Scientist: The surface this nanobody covers on NapD, a chaperone from Reinekea, is a set of strands and neighboring loops, with hydrophobic side chains among acidic ones. We number sequentially along each chain, without an antibody scheme.

The target is: MKNAVKVTPRQEEEHIVSVIVHVLPEHRLSVIQGMAQLTGVEIVADDAQGKSVLLISAPTAREVMVQIEIIQAMDGVLSAAMIAHHTESADSLNETIETPEGLTVQVAEQ

The starting nanobody is: QVQLQESGGGLVQAGGSLRLSCAASGNISAIRLTGWYRQAPGKERELVASITTRNSIYYADSVKGRFTISRDNAKNTVYLQMNSLKPEDTAVYYCAAFVVRPGETGPSGFVIAYYWGQGTQVTVSS

Colleague: Structures and outcomes here are all computed, not measured. Each variant is compared with the parent, the best design so far.

Scientist: What happens with binder Tyr114 to Asn, in CDR3?

Colleague: Predicted affinity falls, and no reliable placement emerges. Tyr114 hydrogen-bonds to target His86 and rests against Leu93; Asn is probably too short to substitute.

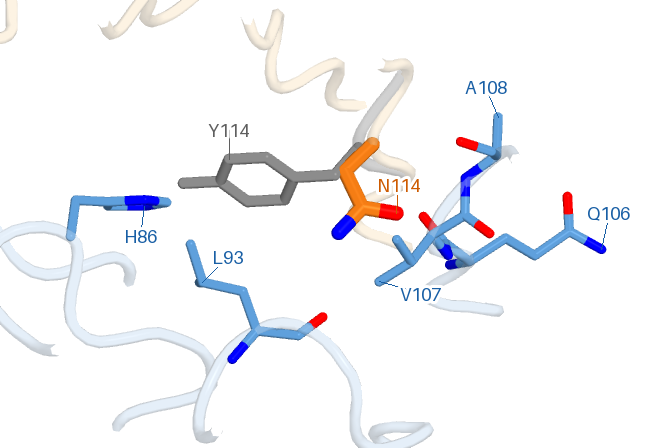
Tyr114 to Asn is overlaid on the parent near His86 and Leu93, with the old side chain gray, the new orange and target residues blue. Dashes in these pictures mark polar contacts in a single prediction; the description keeps to bonds found in a majority of the models.

Scientist: And Arg32 to Tyr, Ser56 to Arg and Phe110 to Ile together?

Colleague: The calculation disfavors them. In the parent, Arg32 hydrogen-bonds to the backbone of target Val44, Ser56 bonds to target Ser57, and Phe110 covers the target's Ala45 to Asp47 stretch, Lys51 and Val53. The variant's position is too uncertain to assign blame.

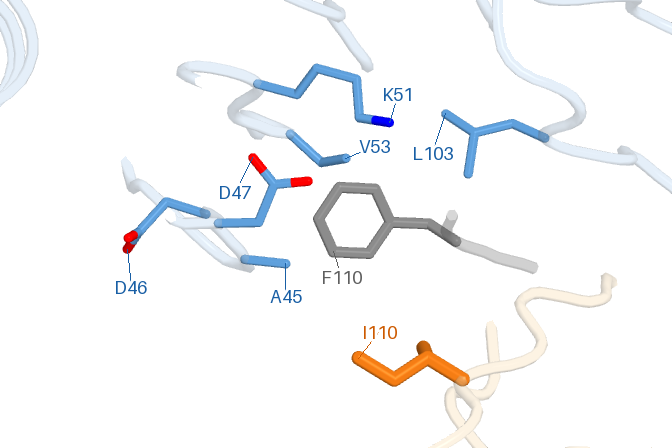
Phe110 to Ile is overlaid near target Ala45, Asp47, Lys51 and Val53.

Scientist: What about Arg32 to Trp with Thr52 to Gln?

Colleague: Predicted affinity drops, again without a dependable structure. CDR2's Thr52 sits against target Ile16 and Leu55, where a longer polar side chain may fit poorly, though Trp32 could equally be responsible.

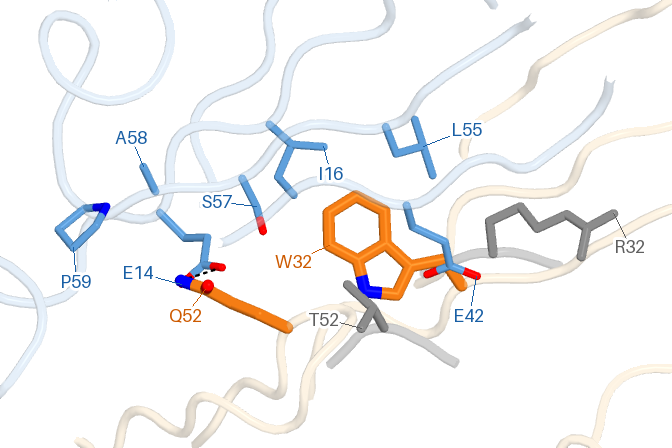
Arg32 to Trp and Thr52 to Gln appear with target Ile16, Glu42 and Leu55.

Scientist: Suppose we combine Arg32 to Tyr, Gly106 to Ser and Phe110 to Ile.

Colleague: That is disfavored, with no trustworthy binding arrangement. Gly106 has no lasting contact, so suspicion falls on the other swaps, which replace side chains touching the target.

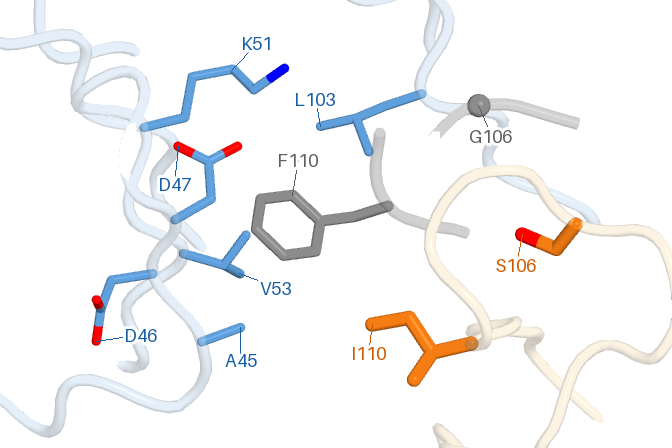
Phe110 to Ile and Gly106 to Ser are overlaid, with target Asp47, Lys51 and Val53.

Scientist: How about Ser56 to Arg, Phe110 to Ile and Ile112 to Pro?

Colleague: Predicted affinity rises, making this the parent. Arg56 meets target Glu14, and Ile110 adds backbone hydrogen bonds to target Asp47 and Lys51. Pro112 gives up Ile112's backbone pairing with target Thr104 and Gln106, and lies against Val53 and Ile83. As the binder resettles, Arg54 gains a salt bridge to target Glu42 and Arg32 loses its backbone bond. No swap can take sole credit.

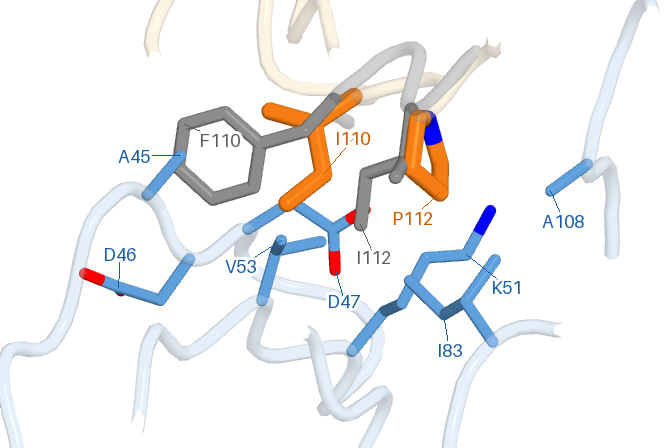
Phe110 to Ile and Ile112 to Pro are superposed near target Asp47, Lys51, Val53 and Ile83.

Scientist: What does Leu33 to Met do, in CDR1?

Colleague: The calculation favors it, and it carries forward. Leu33 touches target Leu55, while Met reaches Ile16 too as the binder adjusts. Its longer, flexible chain plausibly suits this hydrophobic pair.

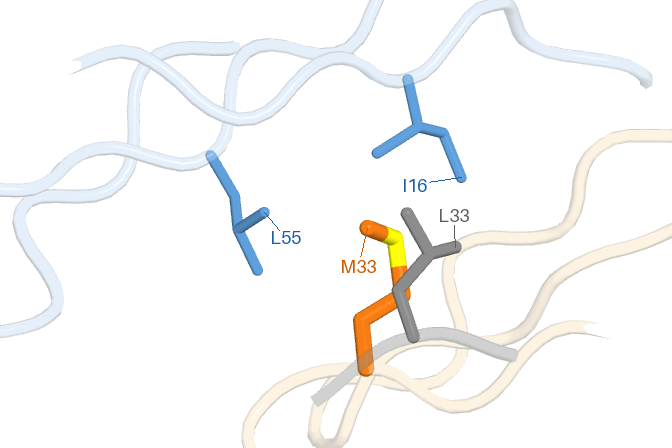
Leu33 to Met is shown beside target Ile16 and Leu55.

Scientist: Next, Arg54 to Leu, Ile57 to Phe and Arg101 to Lys?

Colleague: Predicted affinity falls sharply. Leu54 still touches target Glu42 but cannot form the salt bridge, a possible cost. Phe57 keeps the backbone pairing with target Glu14 and adds contact from Gln11 to Glu13, a polar stretch for an aromatic ring. Position 101 stays uninvolved.

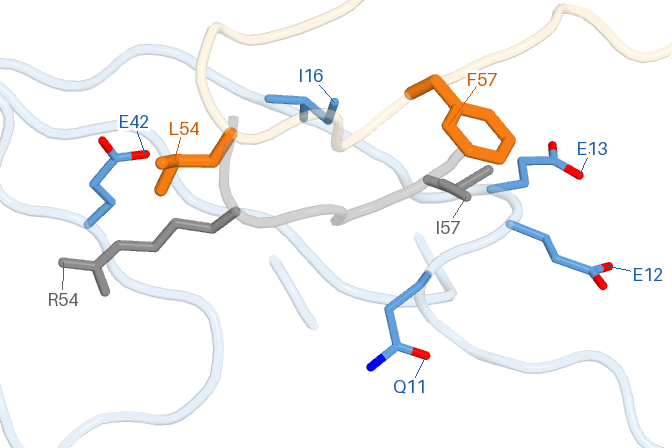
Ile57 to Phe and Arg54 to Leu appear with target Gln11, Glu12, Glu13 and Glu42.

Scientist: And Thr52 to Ile, Arg54 to Lys and Val111 to Lys?

Colleague: They are strongly disfavored, leaving the docking uncertain. Ile52 could crowd target Ile16 and Leu55, or Lys54 could pair less well with Glu42. Val111 has no persistent contact to lose.

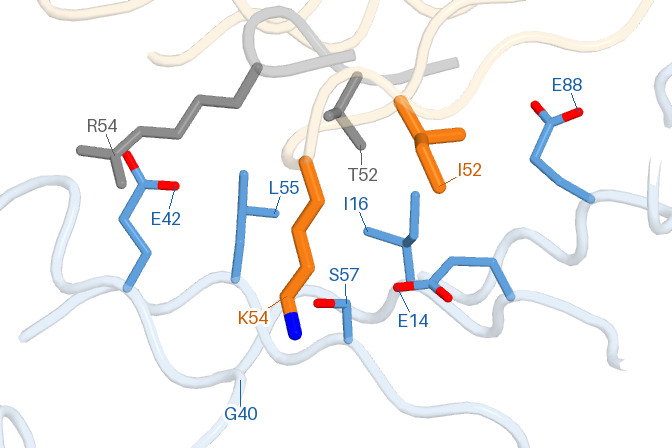
Thr52 to Ile and Arg54 to Lys appear with target Ile16, Glu42 and Leu55.

Scientist: What of Val100 to Leu with Ser108 to Arg?

Colleague: There is a large fall in predicted affinity, and no credible placement. Val100 nestles against target Val53, while Ser108 only grazes Asp47, Gln49 and Lys51. Both swaps add bulk, perhaps more than fits.

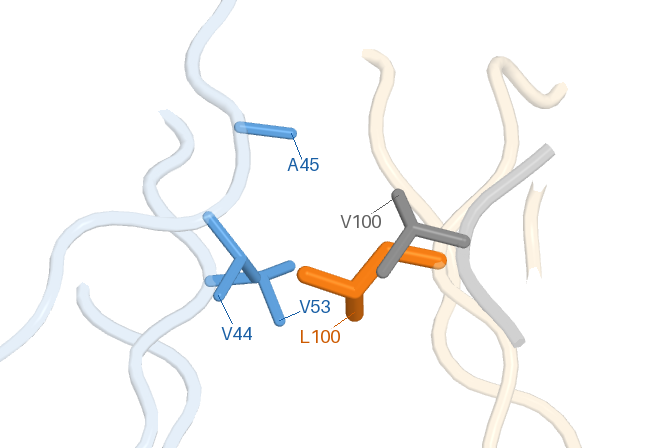
Val100 to Leu is overlaid near target Val44, Ala45 and Val53.

Scientist: Then Arg32 to Phe, Pro107 to Tyr and Pro112 to Met?

Colleague: The calculation strongly disfavors them, and the binder sits differently. Phe32 still meets target Val44, but Tyr107 loses the backbone bond to target Gln49, and Met112 trades target Ile20 for Leu103. Removing these prolines may loosen CDR3.

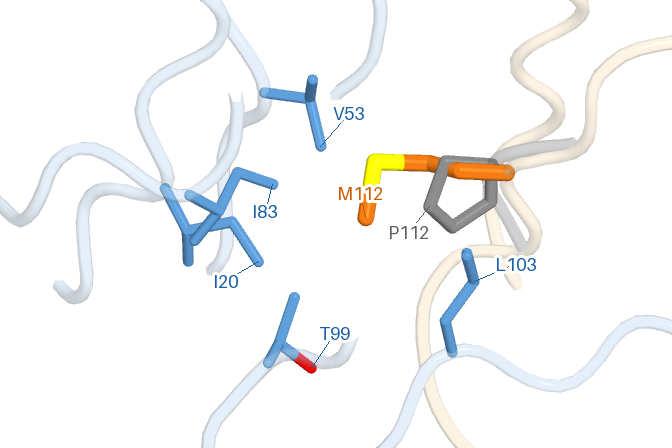
Pro112 to Met is superposed near target Ile20, Val53, Ile83 and Leu103.

Scientist: What about Glu104 to Pro alone?

Colleague: Predicted affinity is essentially unchanged, so the parent stays. Neither side chain engages the target consistently, which may explain the tolerance.

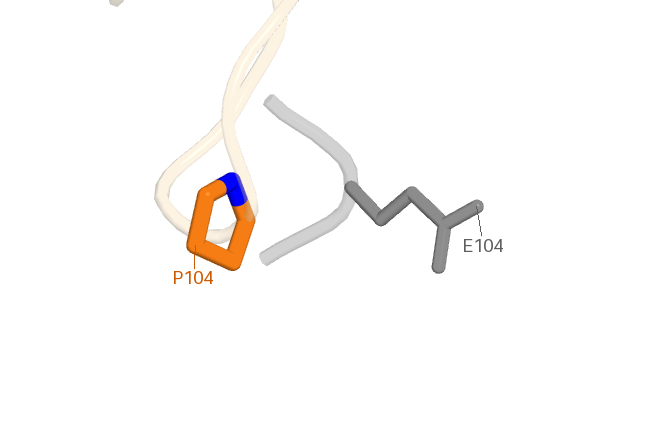
Glu104 to Pro is shown, with no target residue close enough to draw.

Scientist: And returning Ile110 to Phe?

Colleague: Predicted affinity falls. Phe covers the same patch plus target Ser52, but the backbone bond to Asp47 disappears, as does the bridge from binder Arg54 to target Glu42. This isolates position 110: in this parent, the smaller Ile seems to seat the loop better.

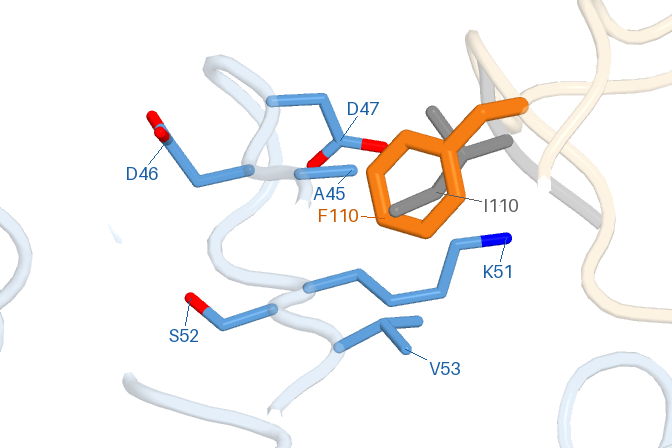
Ile110 to Phe is superposed near target Asp47, Lys51, Ser52 and Val53.

Scientist: How does Arg32 to Tyr with Gly106 to Ser fare?

Colleague: It is favored by the calculation and becomes the parent. Tyr32 lies against target Val44, as Arg did, and Ser106 makes no regular contact, so the contacts don't explain the gain. These swaps with Ile110 were disfavored in the starting design, so the surrounding sequence appears to matter.

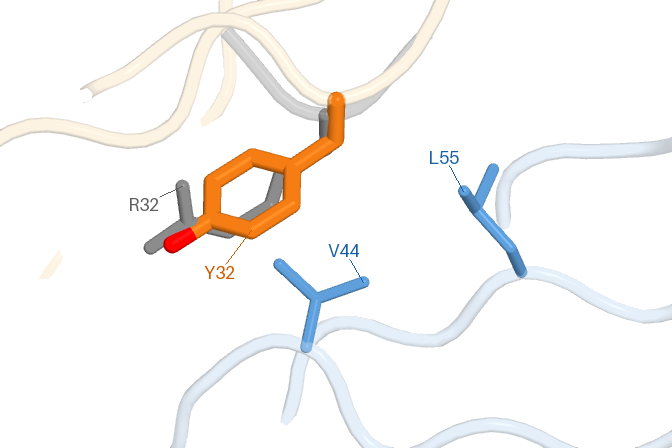
Arg32 to Tyr is shown with target Val44 and Leu55.

Scientist: What follows from Arg101 to Leu?

Colleague: Predicted affinity holds about level, and we keep Arg. Neither residue settles against the target, and a new contact between binder Tyr114 and target Ile83 brings no evident benefit.

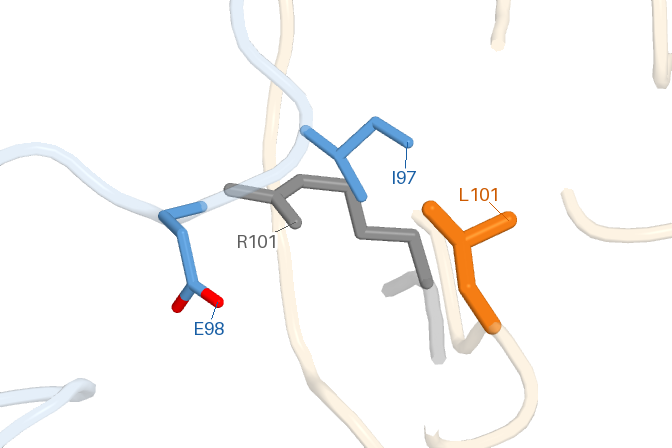
Arg101 to Leu is shown with target Ile97 and Glu98.

Scientist: And Asn55 to Gly, Gly103 to Asp and Glu104 to Pro?

Colleague: Predicted affinity drops steeply, with no convincing complex. Asn55 only brushes target Gln11, and binder residues 103 and 104 brush Glu95. Pro104 was neutral in an earlier parent, so Asp103 near that acid, or a more flexible CDR2, seems the likelier cause.

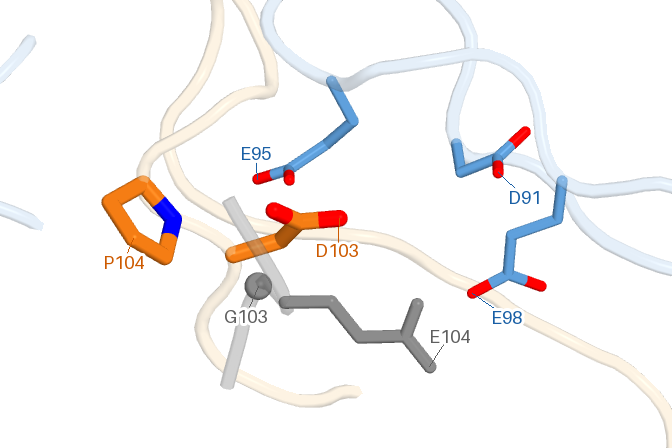
Glu104 to Pro and Gly103 to Asp are overlaid near target Asp91, Glu95 and Glu98.

Scientist: What about Asn55 to Gly, Phe98 to Leu and Glu104 to Tyr?

Colleague: The calculation is heavily against them. Phe98 spans target Ser18, Val53, Leu55 and Ile83, a patch Leu hardly reaches. Gly55 gains a backbone bond to target Arg10, and Tyr104 finds no partner. Losing the ring is a plausible cause, though both variants with Gly55 fare badly.

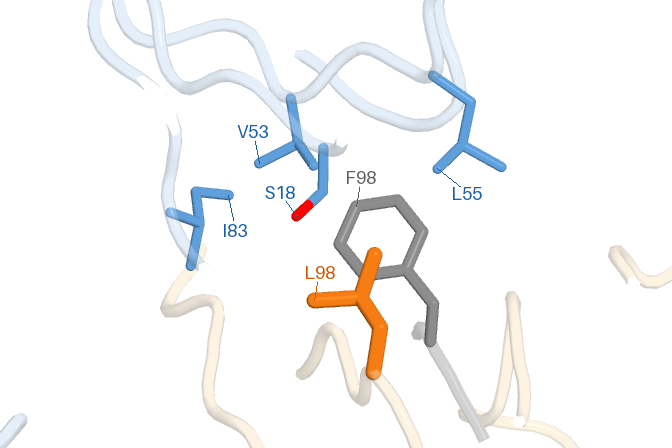
Phe98 to Leu appears with target Ser18, Val53, Leu55 and Ile83.

Scientist: And Tyr114 to Gln?

Colleague: Predicted affinity declines. In this parent, Tyr114 hydrogen-bonds to target Ser18 and leans on His85, whereas Gln only skims the surface. Binder Tyr32 picks up the Ser18 bond, but Met33 and Arg56 lose target Ile16, and Tyr37 loses its bond to His85. As with Asn, a polar amide seems a poor substitute for the ring.

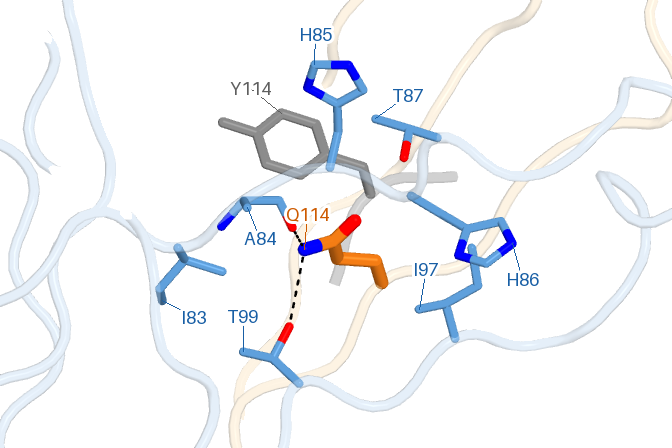
Tyr114 to Gln appears with target Ile83, Ala84, His85 and His86.

Scientist: Which design comes out best overall?

Colleague: The one carrying Tyr32, Met33, Arg56, Ser106, Ile110 and Pro112. The calculation favors it far above the start, with moderate confidence in its interface.

Its sequence is: QVQLQESGGGLVQAGGSLRLSCAASGNISAIYMTGWYRQAPGKERELVASITTRNRIYYADSVKGRFTISRDNAKNTVYLQMNSLKPEDTAVYYCAAFVVRPGETSPSGIVPAYYWGQGTQVTVSS

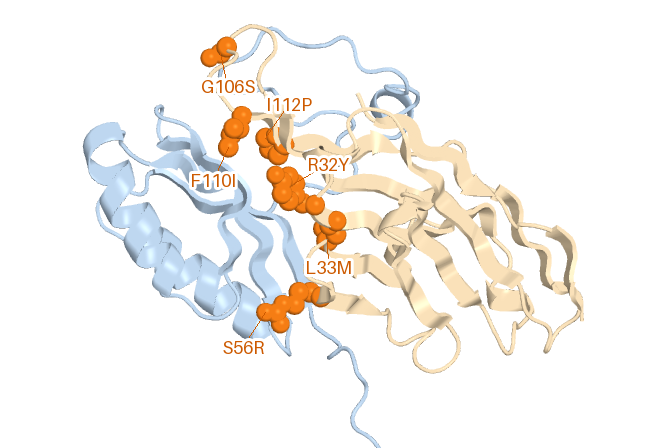
The final complex shows the target in pale blue, the binder in pale orange and the changed side chains as orange spheres.

Scientist: So what does this target want from a binder?

Colleague: The predictions favor well-fitted hydrophobic cover for the target's Ile16, Val44, Val53, Leu55 and Ile83. Single swaps support flexible Met at binder position 33, compact Ile at 110 and aromatic Tyr at 114. Evidence for Tyr32, small Thr52 and Val100, aromatic Phe98 and rigid Pro112 comes only from combined changes.

At the acidic edge, the favored design places Arg54 by target Glu42, bridges Arg56 to Glu14 and Lys64 to Glu13, and pairs the backbone of Ile57 with Glu14. Binder positions 101 and 104 look tolerant. The predictions argue against amides at 114 and Phe at 110, and more tentatively against enlarging 52 or 100, shrinking 98, replacing Arg54 or putting Gly at 55.